# Nanobody design review: an MbcA/ParS/Xre antitoxin

The target is an MbcA/ParS/Xre antitoxin family protein from Thalassobaculum sp.

Target sequence: MIAPKPATDDDRARVVTTAVLKAAEALNIGKSALGRILGLSPASVTRLGAGGQLRPGSKSYELALLLLRLYRSLDSIMGGDRALAREWMAAENRALGGRPVDRIASIVGLTEATAHVDAFRARV

Starting nanobody, numbered sequentially along the chain: QVQLVESGGGLVQAGGSLRLSCAASGAEISDYVITWFRQAPGKEREFVAAVINSESDPTYLPSVKGRFTISRDNAKNTVYLQMSSLKPEDTAVYYCGGLDFGSGSSSEFKEYWGQGTQVTVSS

The predicted pose of the binder on its target:
Amino acid sequence: MIAPKPATDDDRARVVTTAVLKAAEALNIGKSALGRILGLSPASVTRLGAGGQLRPGSKSYELALLLLRLYRSLDSIMGGDRALAREWMAAENRALGGRPVDRIASIVGLTEATAHVDAFRARV
Amino acid sequence: QVQLVESGGGLVQAGGSLRLSCAASGAEISDYVITWFRQAPGKEREFVAAVINSESDPTYLPSVKGRFTISRDNAKNTVYLQMSSLKPEDTAVYYCGGLDFGSGSSSEFKEYWGQGTQVTVSS
Repeated sequence: MIAPKPATDDDRARVVTTAVLKAAEALNIGKSALGRILGLSPASVTRLGAGGQLRPGSKSYELALLLLRLYRSLDSIMGGDRALAREWMAAENRALGGRPVDRIASIVGLTEATAHVDAFRARV
Repeated sequence: QVQLVESGGGLVQAGGSLRLSCAASGAEISDYVITWFRQAPGKEREFVAAVINSESDPTYLPSVKGRFTISRDNAKNTVYLQMSSLKPEDTAVYYCGGLDFGSGSSSEFKEYWGQGTQVTVSS
């Protein structure tokens, strides 16, 4: 077996950036909300949509990883049903103390939402 | 342990088609963001396509959008890259990659790459 070649930081940045933009679209998270979630200025969010990249090692990159984990777990629970995932994001959630879409705009809320959904997914 | 093996590369004339396969073992590909990258001689490795799950729209490099289709078959634990309308500039080694963002803490990035399959497009 020939050892696989390691990915570069540029490879990771492109995949994570691409994935988080797709996750935001799938969850109906607008650019303003995505900026608040990732800790990015409006200009930076615009650049991501225009081919820019999240920098590995940055806080925004780590927040993107958490959002991706949330999306993956939620998508799995909802069987890939985009409408159900969007309804979950918008509905009042007693365990999270608010609507997930509002709660994940803070680091505490994003961490709690990710852990909450991930716990349900881990039951597979 | 996780292994990814690419196949389906070869020599094809411009305008032709190829289907690349990426077979996974040691893990379920449903747990990964699956990507294809390529590297032409003397050039940096370039993103080609990614899919997050079987239900989401894939993302493509603009120059291949409309010509390449990425898909996955979770039952066969395999990812495909269907390439059509091939051009000489598509000549490269194509790599399949699996990136796991959620198996544990965010600081434990797991990535797996195949060794690549050569695609050569003659004019």

Every structure and binding effect described here is computed, not measured.

## Round 1: D57G

Our model suggests that D57G hinders recognition of the target. In the starting design, our initial template, Asp57 of CDR2 only grazes target Lys22 and Arg82. Glycine removes a negative charge near these basic residues and loosens the backbone. Either could matter, but the variant has no reliable pose to check, and the template stays.

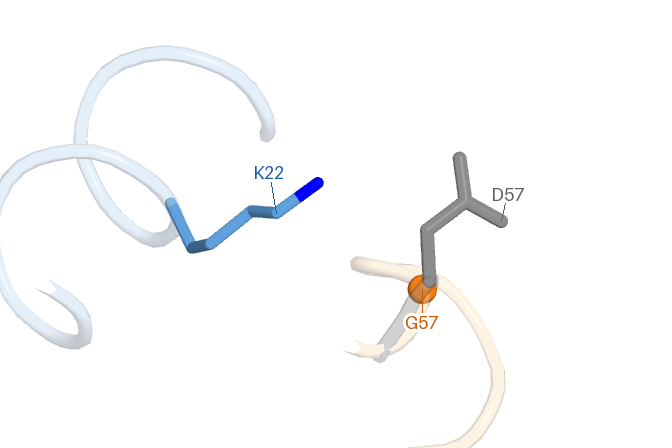
The D57G swap beside target Lys22, with the old side chain in gray, the new one in orange and target residues in blue. These views use one predicted model apiece and draw its polar contacts as dashes; the text counts only contacts that most of the models share.

## Round 2: S56F

Predicted affinity for the S56F variant goes down. Ser56 in CDR2 makes only glancing contact with target Tyr71 and Arg82. A phenyl ring may be too bulky here, though the model cannot place the variant with confidence, so this is conjecture. Ser56 is kept.

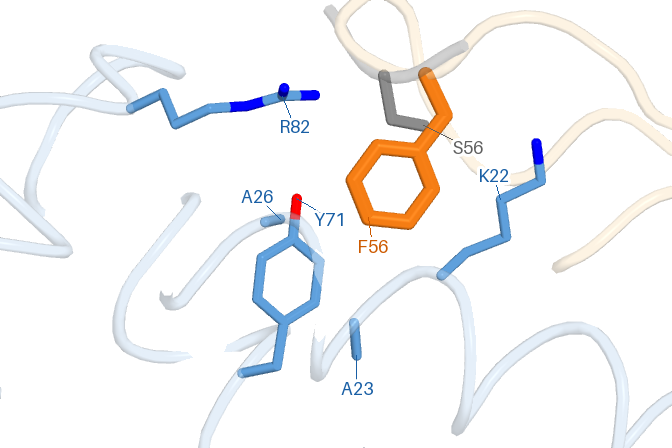
S56F with target Lys22, Ala23, Ala26, Tyr71 and Arg82.

## Round 3: F109Y

For F109Y, predicted binding to the target is roughly steady. Phe109 in CDR3 rests against target Arg12, Val16 and Leu65, whereas the more polar tyrosine retains only Arg12. Binder Arg45 and Trp113 gain packing against target Asp11, although Arg45 also nears the like-charged target Lys5. These gains and losses may cancel, and the template is unchanged.

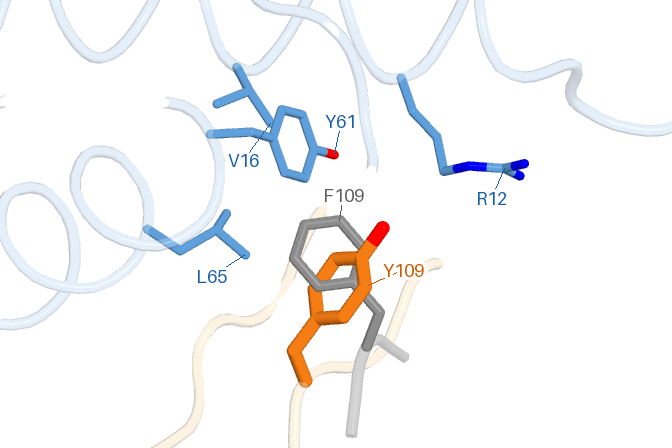
F109Y with target Arg12, Val16, Tyr61 and Leu65.

## Round 4: T35K

One would expect the T35K variant to bind the target more weakly than the template does. Thr35 in CDR1 sits against target Val15. A long, charged lysine is probably a poor partner for that hydrophobic side chain, but no dependable pose emerges to show how it lies. The swap is dropped.

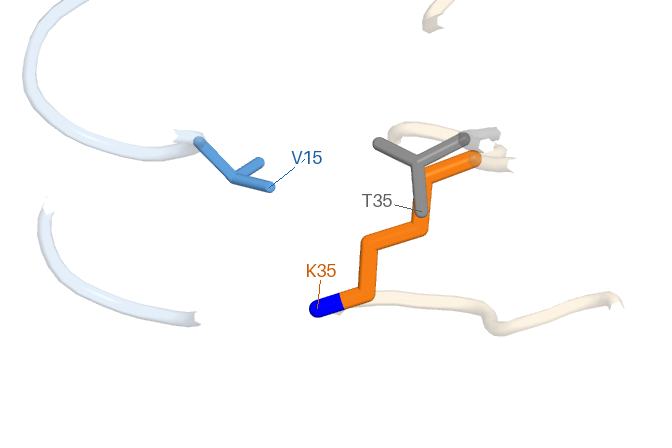
T35K next to target Val15.

## Round 5: S103T

Relative to the template, S103T seems in the model to leave complex formation essentially unaffected. Ser103 in CDR3 brushes target Arg72, and threonine brushes target Arg121 instead. The added methyl group apparently finds little to engage at this edge of the interface, and Ser103 stays.

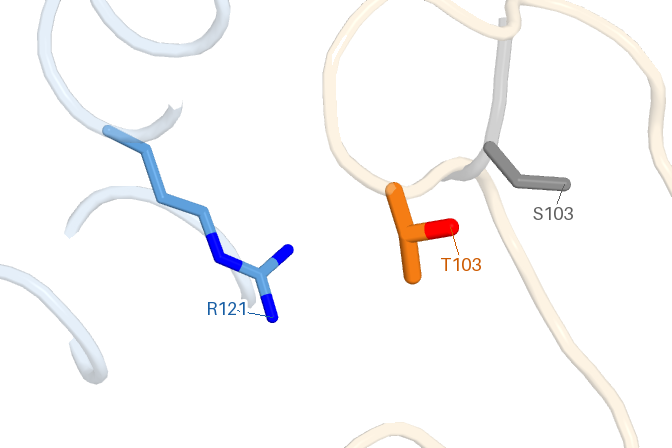
S103T near target Arg121, with the old binder superposed on the new pose.

## Round 6: F101L

Our model suggests that F101L greatly enhances recognition of the target. Phe101 in CDR3 lies against target Leu65 and Leu68. Leucine keeps Leu68 and trades Leu65 for Arg72, while binder Val33 comes into contact with target Val15 and Ala19.

The gain comes even though binder Asp100 loses its salt bridge to target Arg72 and binder Phe109 leaves target Arg12 and Val16. A smaller, more flexible hydrophobe may let the nanobody settle more closely onto the helices. This variant becomes the template.

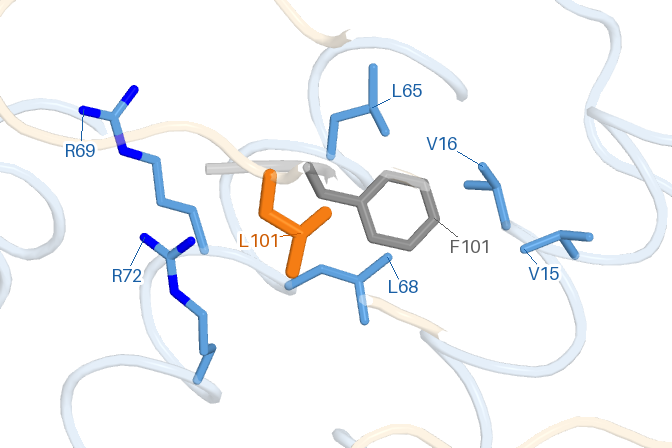
F101L among target Val15, Val16, Leu65, Leu68, Arg69 and Arg72.

## Round 7: D31E

Predicted affinity for the D31E variant stays about the same. Asp31 in CDR1 forms a backbone hydrogen bond to target Arg72 and a salt bridge to target Arg121. The longer glutamate preserves both and also pairs with the charge of Arg72. Surface salt bridges often add little because they compete with water, which may apply here. The template keeps Asp31.

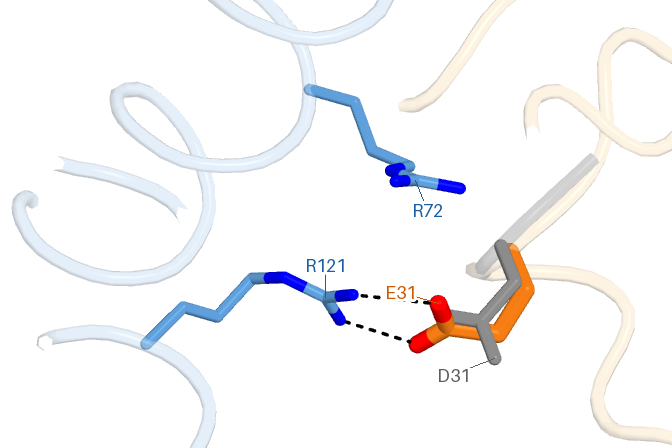
D31E with target Arg72 and Arg121.

## Round 8: G102I

For G102I, predicted binding to the target is lower. The backbone of Gly102 in CDR3 hydrogen-bonds to target Arg72. Isoleucine shifts that bond to Arg69 and lays its side chain against Arg72 and Arg121.

Binder Ser30 and Phe109 pick up contacts, but binder Asp31 loses its salt bridge to target Arg121, and binder Val33 lifts off target Val15 and Ala19. The added bulk seems to displace more useful interactions than it creates, so Gly102 stays.

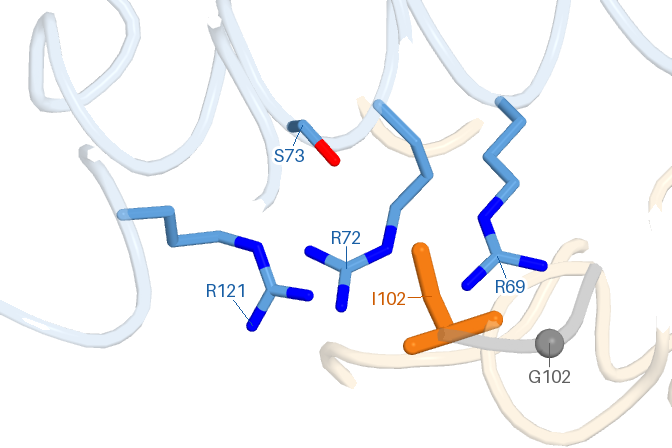
G102I with target Arg69, Arg72, Ser73 and Arg121.

## Round 9: E55S

One would expect the E55S variant to bind the target much more tightly than the template does. Glu55 in CDR2 simply rests on Gly80, in a target loop. Serine keeps that contact and hydrogen-bonds to the Gly80 backbone and to target Asp75, while binder Asn53 and Ser56 close in on target Tyr71.

A short, neutral hydrogen-bond donor plausibly suits the neighborhood of Asp75 better than another acid does. The template now carries F101L/E55S.

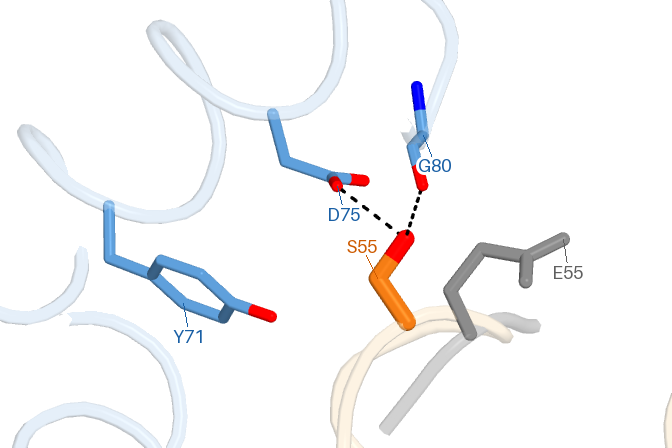
E55S with target Tyr71, Asp75 and Gly80.

## Round 10: S54G

Relative to the template, S54G seems in the model to disfavor complex formation. Ser54 in CDR2 has no lasting target contact, and glycine merely skims target Asp75. The losses fall on its neighbors: binder Asn53 gives up its hydrogen bond and packing with target Tyr71, and binder Ser55 its bond to the target Gly80 backbone. Serine probably helps hold the loop in shape, and it is retained.

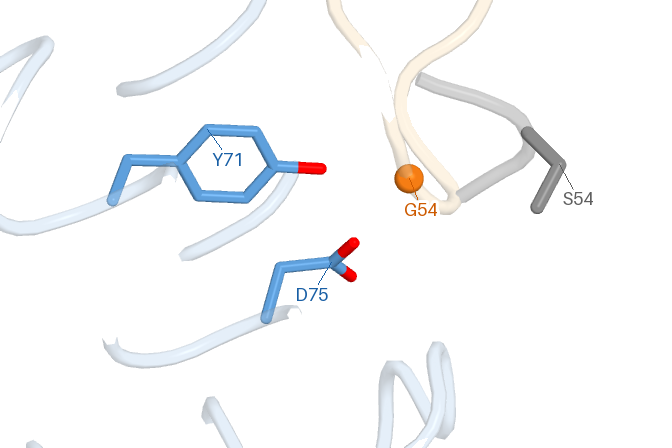
S54G near target Tyr71 and Asp75.

## Round 11: I52L

Our model suggests that I52L severely hinders recognition of the target. Ile52 in CDR2 nestles against target Ala19, Ala23 and Tyr71. Leucine exchanges Ala19 for Leu68, and binder Phe109 loses contact with target Arg69. The two isomers differ only in where they branch, so this site appears to select for shape as well as hydrophobicity. Ile52 stays.

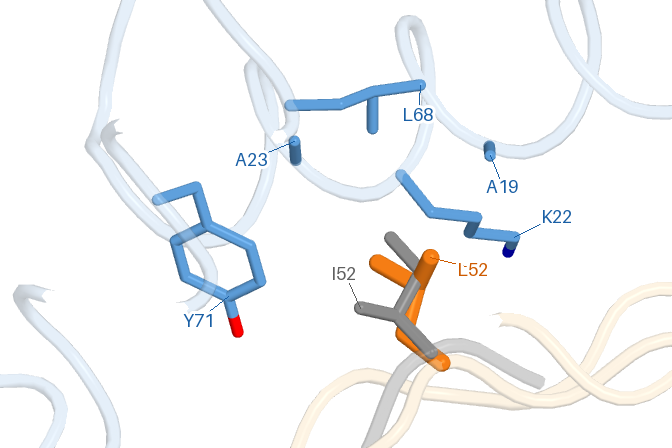
I52L among target Ala19, Lys22, Ala23, Leu68 and Tyr71.

## Round 12: P58T

Predicted affinity for the P58T variant goes down. Pro58 in CDR2 is only in marginal contact with target Lys22, to which threonine makes a backbone hydrogen bond. Binder Asp57 takes over from Asn53 in bonding to target Tyr71, and Asn53 leans on target Arg72 and Asp75.

Meanwhile, binder Val33 and Ile52 come away from target Ala19 and Ala23, respectively. Proline's rigidity may support that close packing, and the swap is not carried forward.

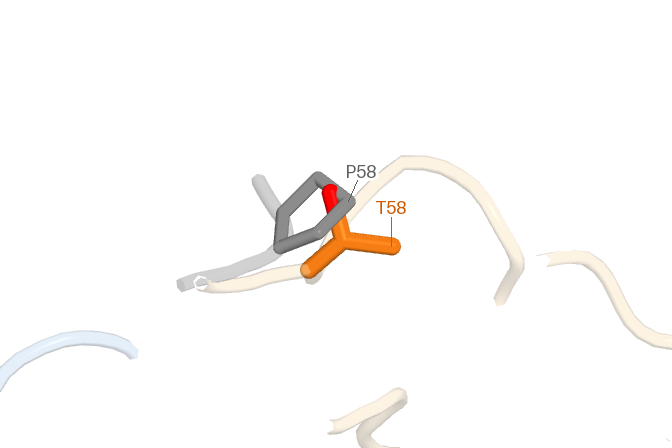
The P58T site, with no target residue near enough to be drawn.

## Round 13: S106N

For S106N, predicted binding to the target is about steady. Serine and asparagine at this CDR3 position both make only faint contact with target Arg69. The site looks peripheral and tolerant of either small polar residue. The template stays as it is.

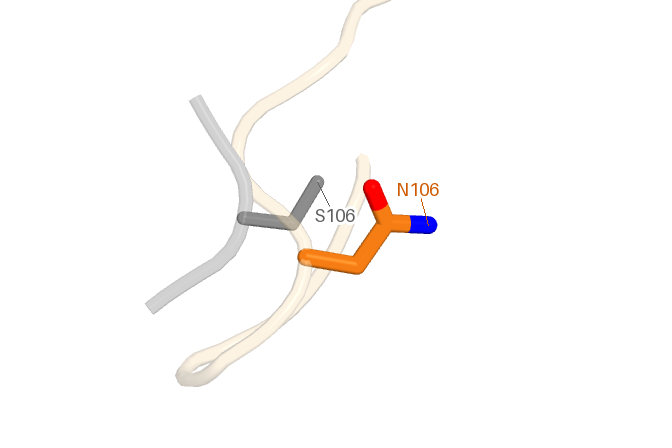
The S106N site, with no target residue within drawing range.

## Round 14: S55F

One would expect the S55F variant to bind the target far more weakly than the template does. Phenylalanine gives up the hydrogen bonds that Ser55 makes to target Asp75 and Gly80. In exchange, it spreads across target Ala26, Tyr71, Asp75, Gly80, Arg82 and Ala85, and its backbone bonds to Arg82.

Despite some new contacts elsewhere, binder Asp31 loses its hydrogen bond to target Arg72 and its salt bridge to Arg121, and binder Ile52 leaves target Ala23. The ring probably pushes the nanobody out of register. Serine, the smallest of the residues tried here, is kept.

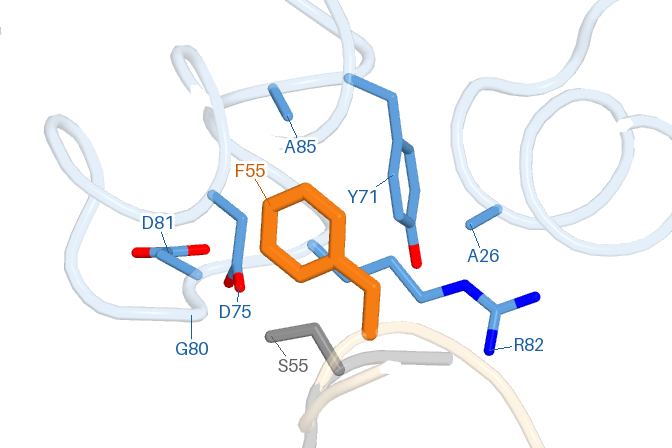
S55F surrounded by target Ala26, Tyr71, Asp75, Gly80, Asp81, Arg82 and Ala85.

## Round 15: N53G

Relative to the template, N53G seems in the model to leave complex formation largely unaffected. Asn53 in CDR2 hydrogen-bonds to target Tyr71 and Asp75, which glycine hardly reaches. The backbones of binder Ser54 and Ser55 now bond to Asp75, and binder Asp57 pairs with target Arg82, while binder Ile52 and Leu99 lose some packing. The loop appears able to compensate for the missing amide, but the template keeps Asn53 for now.

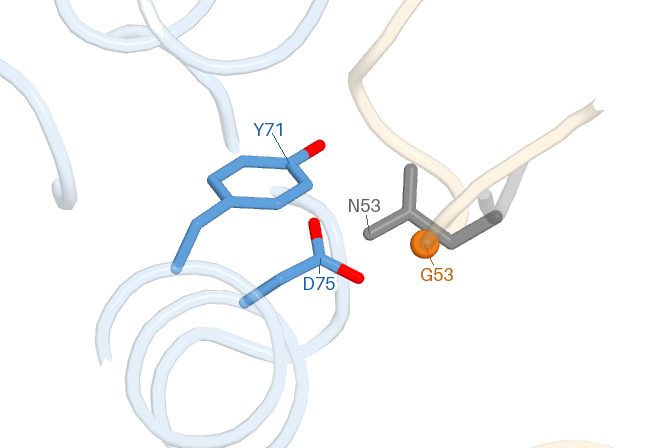
N53G with target Tyr71 and Asp75.

## Round 16: V33E

Our model suggests that V33E strongly hinders recognition of the target. Val33 in CDR1 sits on target Ala19, whereas glutamate makes only loose contact with Val15, Thr18 and Ala19. Binder Ile52, Ser55 and Phe109 also lose contacts. This mostly nonpolar helix face likely offers a carboxylate little to replace its water, and the swap is discarded.

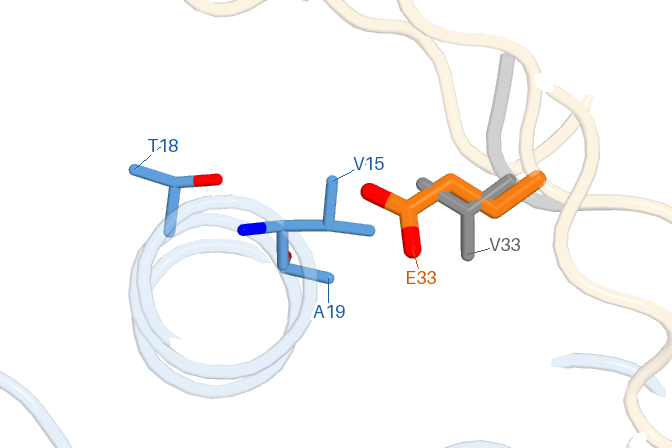
V33E facing target Val15, Thr18 and Ala19.

## Round 17: V33I

Predicted affinity for the V33I variant goes down sharply. Isoleucine meets target Val15 and Leu68 in place of Ala19. Binder Leu99 loses target Val15, and binder Phe109 loses target Arg69. Since a hydrophobic replacement fares badly just as the charged one does, size may matter here too, with both exceeding the room that valine fills. Val33 stays.

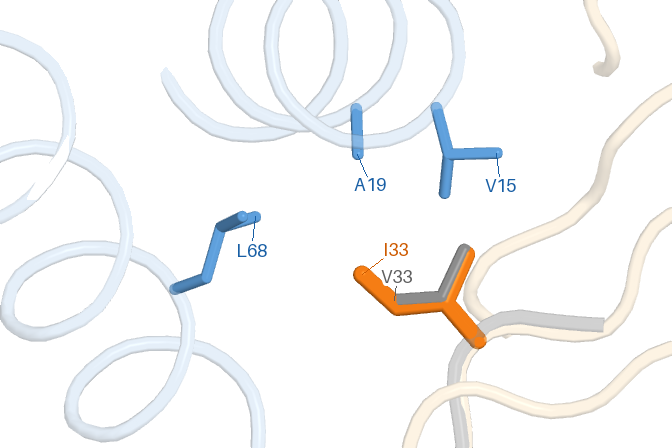
V33I with target Val15, Ala19 and Leu68.

## Round 18: N53P

For N53P, predicted binding to the target is higher. Like Asn53, proline lies against target Tyr71, but it hydrogen-bonds to that residue through its backbone and no longer bonds to target Asp75. Binder Ser54 replaces Ser55 as a partner for Asp75, and binder Asp57 gains a salt bridge to target Lys22. Binder Asp31 trades its backbone bond to target Arg72 for packing, and binder Arg45 loses its salt bridge to target Asp11.

Glycine has already suggested that the amide is dispensable. Proline may go further by stiffening CDR2 while preserving the Tyr71 contact. This variant becomes the template.

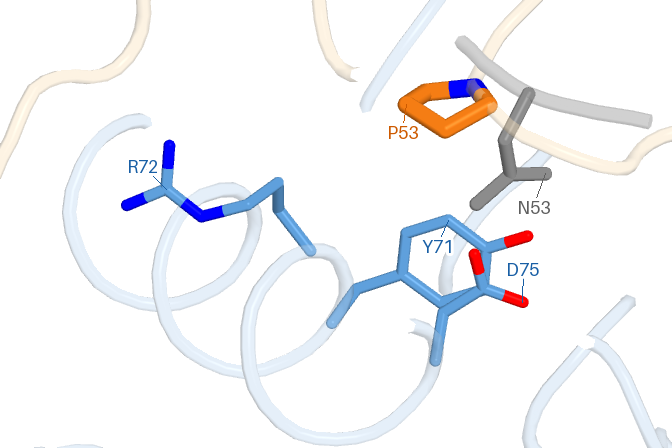
N53P with target Tyr71, Arg72 and Asp75.

## What the predictions favor

The best design carries N53P/E55S/F101L. It has a confidently modelled interface and is predicted to bind much more tightly than the starting nanobody.

Final sequence: QVQLVESGGGLVQAGGSLRLSCAASGAEISDYVITWFRQAPGKEREFVAAVIPSSSDPTYLPSVKGRFTISRDNAKNTVYLQMSSLKPEDTAVYYCGGLDLGSGSSSEFKEYWGQGTQVTVSS

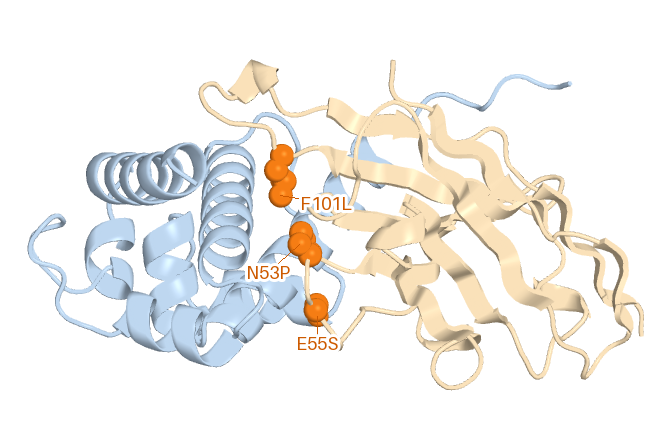
The final complex, with the target in pale blue, the binder in pale orange and the side chains that differ from the start as orange spheres.

The predictions favor closely fitted, modestly sized side chains against the target's helices. Binder Val33 covers target Ala19, Thr35 covers Val15, and Ile52 reaches Ala19, Lys22, Ala23 and Tyr71. In CDR3, leucine is preferred to phenylalanine at position 101, against target Leu68 and Arg72. Gly102 offers its backbone to Arg72, and Phe109 lies on target Leu65 and Arg69. Framework Phe37, Arg45, Phe47 and Trp113, untested here, extend the interface toward the target's N-terminus.

Around target Tyr71 and Asp75, the model favors a compact, constrained CDR2, with prolines at 53 and 58 and serines at 54 to 56. Ser55 has no steady contact in the final model, so its value may lie partly in being small and uncharged. Acidic side chains complement the target's basic residues: binder Asp31 pairs with Arg72, Glu111 with Arg12, and Asp57 with Lys22, although Asp57 also sits near target Glu25.

The predictions argue against charge at binder positions 33 and 35, extra bulk at 33, 55, 56 and 102, leucine at 52, and glycine at 54 or 57. The conservative swaps at 31, 103, 106 and 109 make little predicted difference. New contacts at a swapped residue are a poor guide on their own, because they can come at the expense of the close fit elsewhere.